Notes on a minibinder against ribosomal protein uL23

The starting design was a 65-residue minibinder with three helices, set against the large ribosomal subunit protein uL23 from the Patescibacteria group.

Target: MKPHVSEKAAYLADRGVYVFDVPLHANKVEIRKAVEALYKVNVTNVRTERGIGKIVRRGRVAGKRSDWKKALVEVQKGQSINLVEGV

Starting design: MDLKELAKEAKKVLKEFLKENGYSPKSAKARKVAYEFVDKISKEYGYSHSLYIALAIVFSRFLNQ

Co-folded model of the target and the binder:
């Protein structure tokens, strides 16, 4: 049995990249500041991606779209985001 | 109140609400409730952009687990 975390998510975390869901209106600067404030890490890069699968999945067809998108947040090497307890 | 502590308390409130109403965290209803909670909490505590985004991040992680 495989862990609940996807292989892609584990691969990214090993490289210091973490995936979050964020509001569609959030820009990269806002996301960086929030992540740095929450987890006390230095963010070196932020990318955002709307879920392509939502179009295939009919999310767009339902009229009500998730107001969220994925953010890929890269942290400084040697740092990590502690996901066990807290936020 | 510390941002991290506020976010932790907000997550607890959302979790209890979903439990009391029988909503699965994966349901569309849970997601709608989370959107509303982020908005309400941000307004209640004196809206700031960083608070709004931080709550959204915390709630989305909770719902996606």

All structures and outcomes here were predicted by computation, and none was tested at the bench. Residues belong to the binder unless marked as the target's.

Helix 3 formed most of the interface. Y52, I53, A54, A56, I57 and V58 covered a largely nonpolar patch around target F20, V22, P23, A34 and L38. At one end H49 hydrogen-bonded to target E30, and at the other S60 and N64 bonded to target D21. Helix 1 reached target A37, L38, G86 and V87, while Y35 on helix 2 lay against target D67 and W68.

The first mutant introduced H49R, and predicted binding tightened. Arginine replaced histidine's hydrogen bond to target E30 with a salt bridge and also reached the backbone of target H25. Its length and positive charge probably suited this acidic spot. Elsewhere, R31 paired with target D21. This mutant became the parent, the design on which further edits were made.

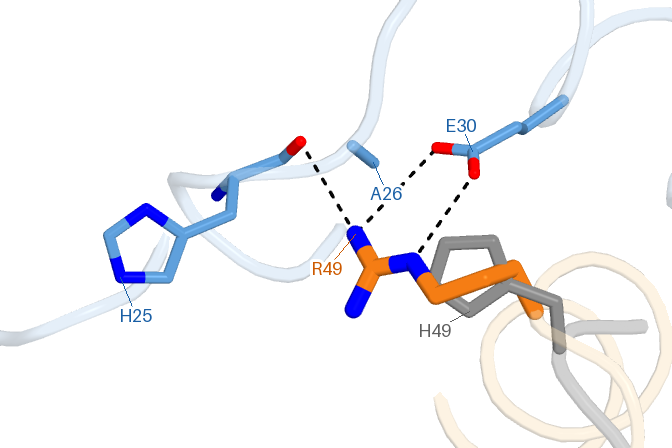
H49R beside target H25, A26 and E30, with the old side chain gray, the new one orange and target residues blue. Each close-up shows one of several predicted models, with close polar atoms joined by dashes; only those that persist from model to model count as bonds in the text.

Introduced together, L3F and Y45N were a predicted improvement. F3 on helix 1 kept leucine's contact with target A37, perhaps offering it a broader nonpolar face, while position 45 on helix 2 had no lasting contact either way. S50 settled against target K33, though R31 lost its salt bridge and R49 its backbone bond. Neither edit could be credited alone, and both were carried forward.

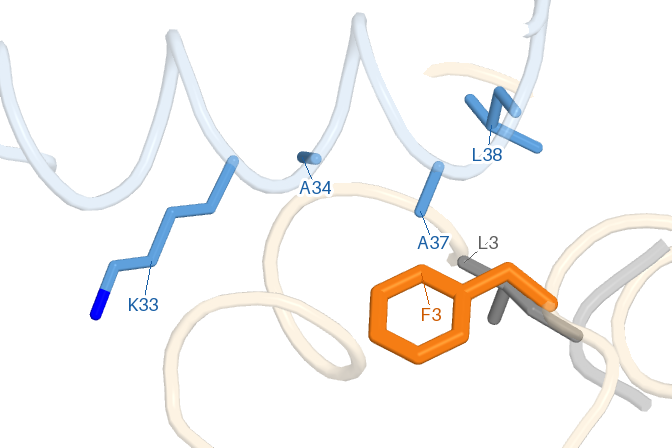
L3F beside target K33, A34, A37 and L38.

Under S50T, the modelled interface became neither stronger nor weaker. Threonine, a methyl group larger, touched target A34 as well as K33, while Y35 lost a hydrogen bond to target W68. The parent was retained.

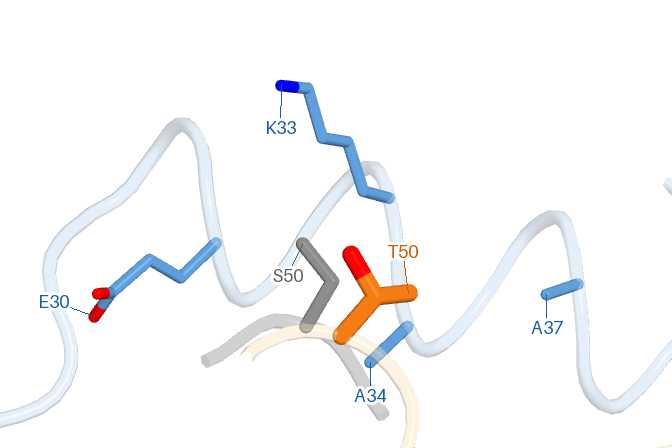
S50T beside target E30, K33, A34 and A37.

R49I with S50A made predicted binding no different. Isoleucine rested on target E30 without a salt bridge, and alanine still met target K33. New links from R31 to target D21 and from R61 to target Y39 may have compensated. Neither edit was kept.

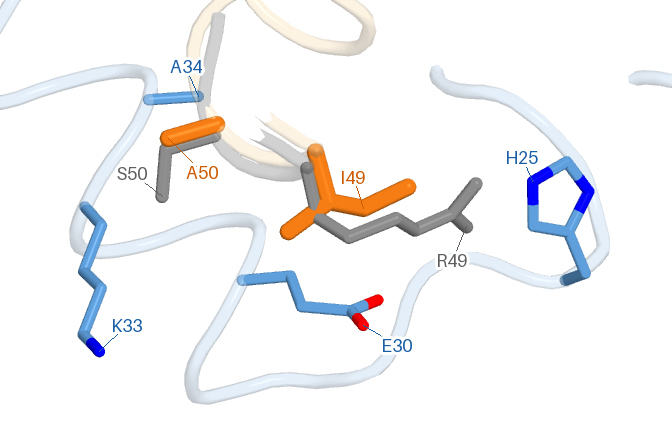
R49I and S50A beside target H25, E30, K33 and A34.

When I53R and R61F were introduced on helix 3, predicted binding became far looser. I53 had nestled among target P23, A26, I31 and A34, and R61 had bonded to the backbone of target L83 and V87. The mutant could not be placed reliably, so its contacts were unknown. Burying a charge or losing arginine's hydrogen bonds could each have been costly. Both edits were dropped.

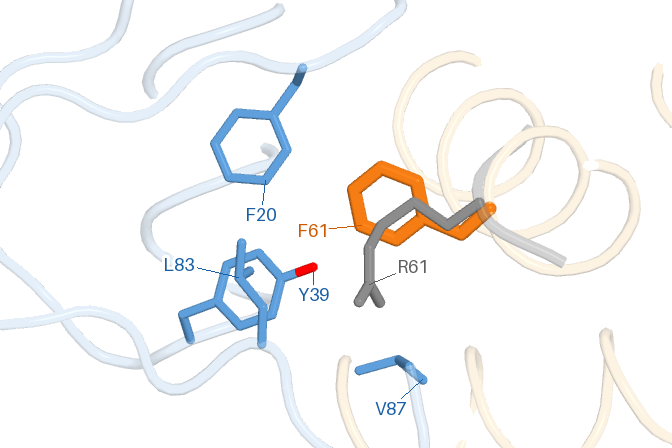
R61F, laid onto the parent's pose, beside target F20, Y39, L83 and V87.

The pair K11R and R49L was a large computed setback. Position 11 on helix 1 only grazed the target's tail before and after. Leucine stayed against target E30 without the salt bridge, but the isoleucine mutant had tolerated that same loss, so the contacts did not explain the size of the drop. The parent stood.

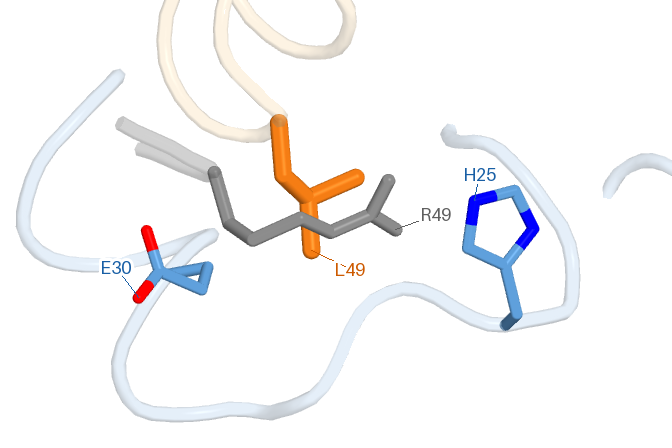
R49L beside target H25 and E30.

Under V38A, S50T and A54G, the modelled interface became stronger. Position 38 on helix 2 remained off the interface, T50 brushed target K33, A34 and A37, and G54 only skimmed target A34 and L38, where alanine had packed. Y35 shifted from target D67 and W68 to P23, K8 met target V87, and R31 regained its salt bridge. The smaller side chains may have let the helices resettle, since S50T alone had been neutral. All three entered the parent.

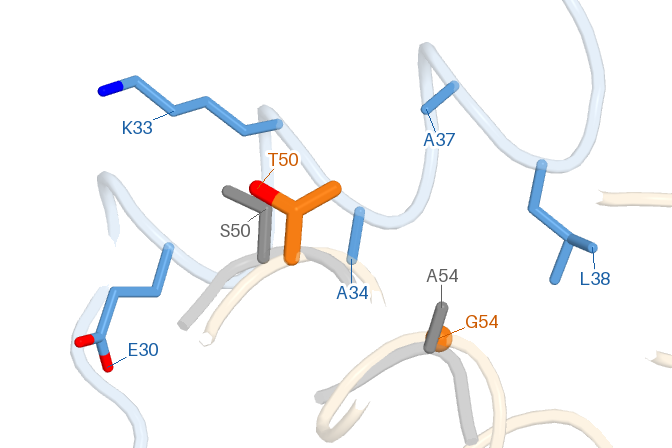
S50T and A54G beside target E30, K33, A34, A37 and L38.

A7L, Y35F and R49E were together predicted to weaken binding. L7 on helix 1 lost alanine's contact with target V87. F35 spread over more of the target but lacked the hydroxyl that had bonded to the backbone of target V22. E49 put a like charge beside target E30 in place of the salt bridge. Any of these could have contributed, and none was kept.

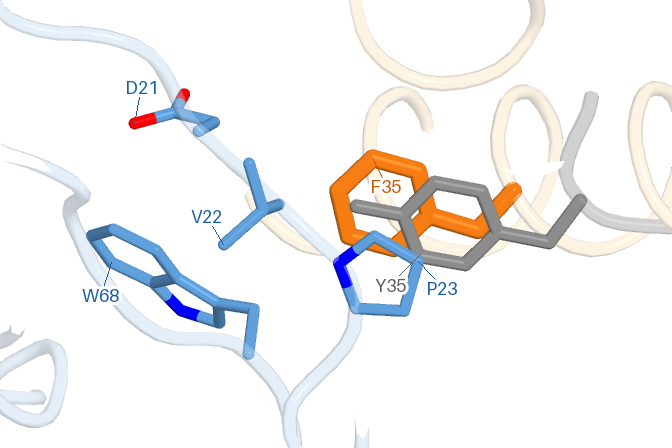
Y35F beside target D21, V22, P23 and W68.

With V13A and L14F introduced on helix 1, computed binding tightened. Neither position had a lasting target contact before or after, so the effect was presumably indirect, perhaps through the binder's own packing. R49 regained the backbone of target H25, Y35 packed against target V22, and R31 traded its salt bridge for a bond to the backbone of target S66. This became the parent.

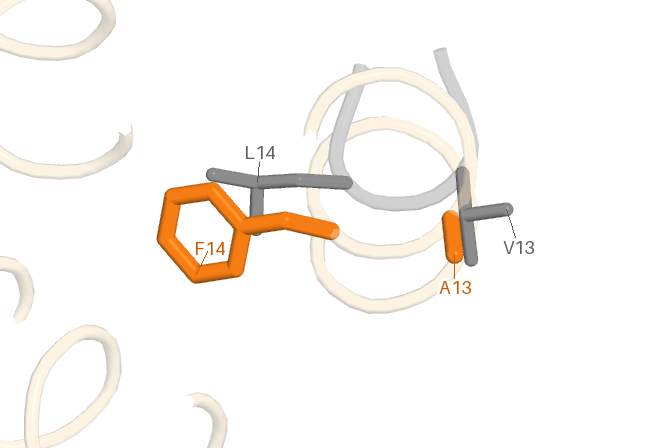
V13A and L14F, with no target residue near enough to draw.

D39E was a neutral change for predicted binding. The edit kept the charge at a helix 2 position where neither side chain engaged the target. It was not adopted.

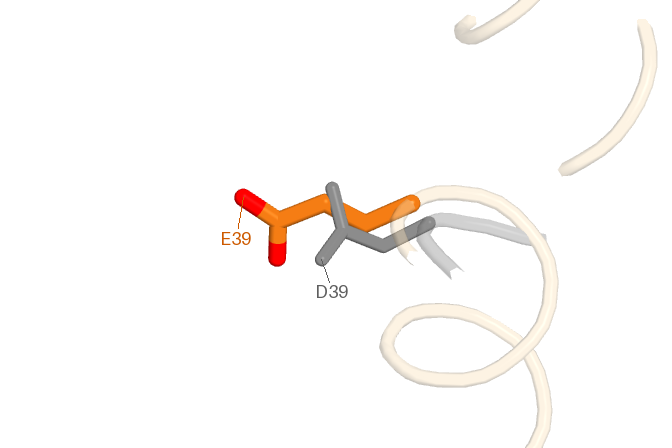
D39E, with no target residue near enough to draw.

Under K11S, R31K and R49E, the computed interface became weaker. S11 lost a glancing contact with target G86. K31 on helix 2 formed a salt bridge with target D21 but gave up arginine's bonds to the backbone of target S66 and D67. E49 lost the bridge to target E30 and the bond to the target H25 backbone. Charge repulsion was again plausible, though not isolated. The parent was unchanged.

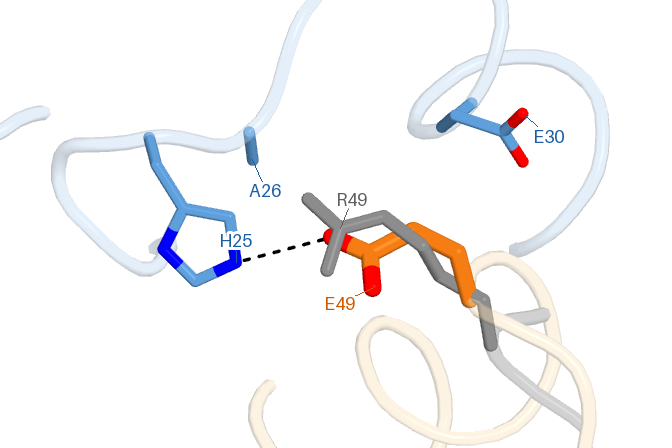
R49E beside target H25, A26 and E30.

P25K with S60A left predicted binding much the same. Position 25 lay in a loop without steady target contact, and position 60 on helix 3 just brushed target D21 with either side chain. Both edits were set aside.

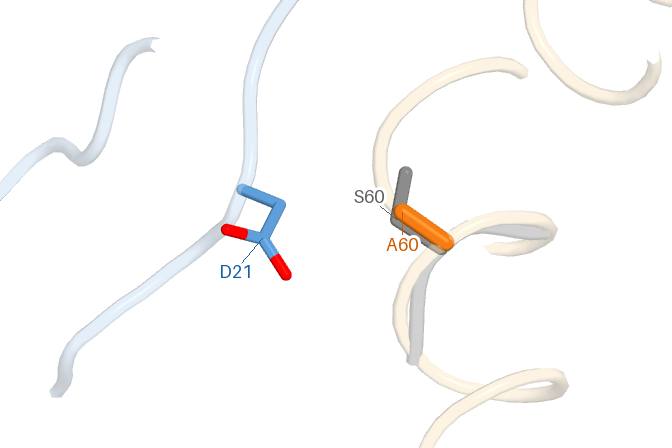
S60A beside target D21.

When R49K and R61Q were introduced, predicted binding loosened. Lysine preserved the salt bridge to target E30 and the bond to the target H25 backbone, losing only the bond to that histidine's side chain. The shorter glutamine still touched target F20 but lost R61's bonds to target Y39 and the backbone of target N82, L83 and V87. That made R61Q the likelier cause, although it was not tested alone. Neither was kept.

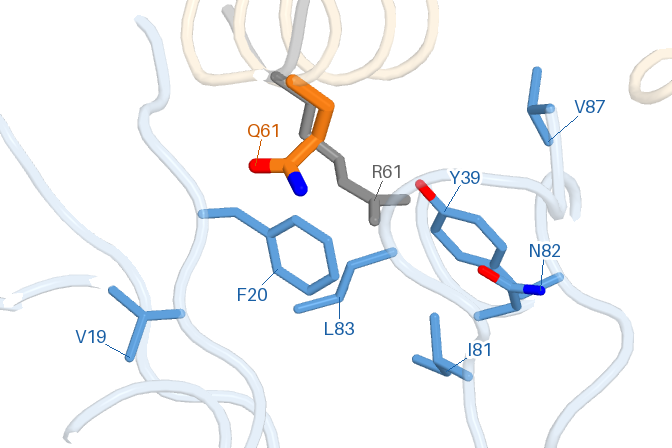
R61Q beside target F20, Y39, N82, L83 and V87.

Introduced on its own, S60A was neutral in the prediction. Alanine grazed target D21 as serine had, suggesting that the hydroxyl added little in this parent, which was retained.

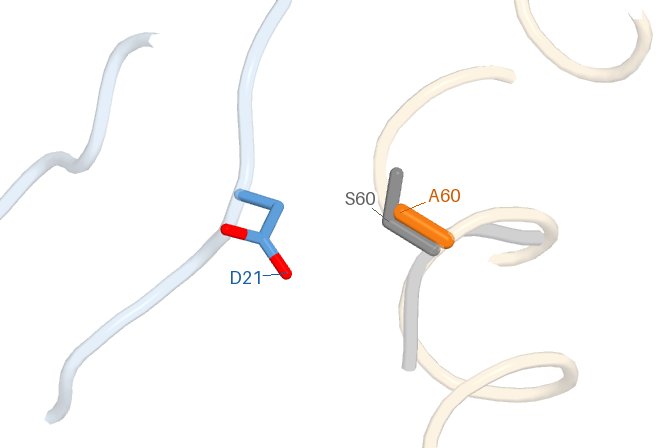
The single edit S60A beside target D21.

Under K32R, A56T and N64Q, the modelled interface weakened. R32 on helix 2 lost a faint contact with target S66, and Q64 kept the hydrogen bond to target D21. T56 reached target W68 as well as P23, while Y35 and R31 lost their bonds to the backbone of target V22 and S66, respectively. The branched threonine may have crowded that region. The edits were discarded.

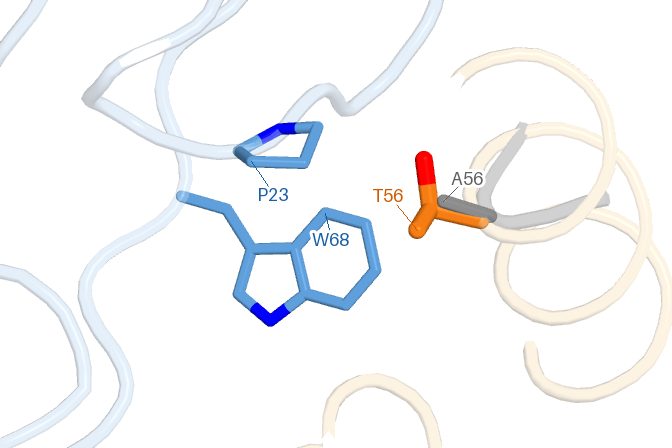
A56T beside target P23 and W68.

A7P, A56L and V58Q were together predicted to make binding far weaker. Proline, which tends to disrupt helices, lost alanine's contact with target V87. L56 reached target W68, and the same backbone bonds disappeared as with threonine. Q58 bonded to target Y39 but left target V87 and brought a polar group against target L38. The damage could not be assigned to one edit, and the parent stood.

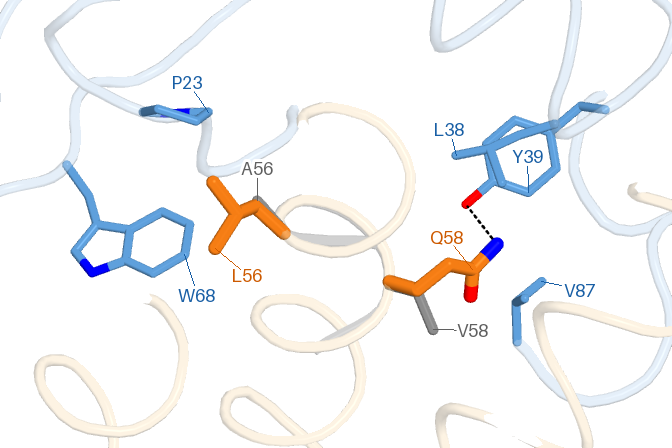
V58Q and A56L beside target P23, L38, Y39, W68 and V87.

The best design carried L3F, V13A, L14F, V38A, Y45N, H49R, S50T and A54G. It was predicted to bind far better than the start, with a confidently modelled interface.

Final design: MDFKELAKEAKKAFKEFLKENGYSPKSAKARKVAYEFADKISKENGYSRTLYIGLAIVFSRFLNQ

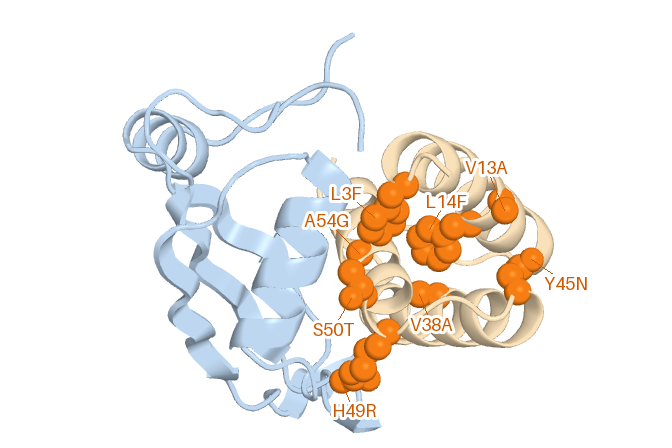
The final complex, with the target pale blue, the binder pale orange and side chains that differ from the start as orange spheres.

Against this target, the predictions favored a largely nonpolar helix face, with Y52, I53, a small A56, I57 and V58 covering target F20, V22, P23, A34 and L38. F3 and a small A7 extended that cover to target A37 and V87. Around it they favored hydrogen-bond donors: R49 at target E30 and H25, R61 at target Y39 and the tail's backbone, R31 and Y35 at other stretches of target backbone, and N64 at target D21. Only R49 had its benefit isolated, and even it could be replaced by isoleucine alongside S50A. Positions 25, 39, 50 and 60 tolerated the changes tried.

On the evidence of combined edits, the predictions disfavored a negative charge at 49, charged or polar side chains at 53 and 58, extra bulk at 56, leucine or proline at 7, and replacements at 31, 35 and 61 that gave up hydrogen bonds to the target's backbone.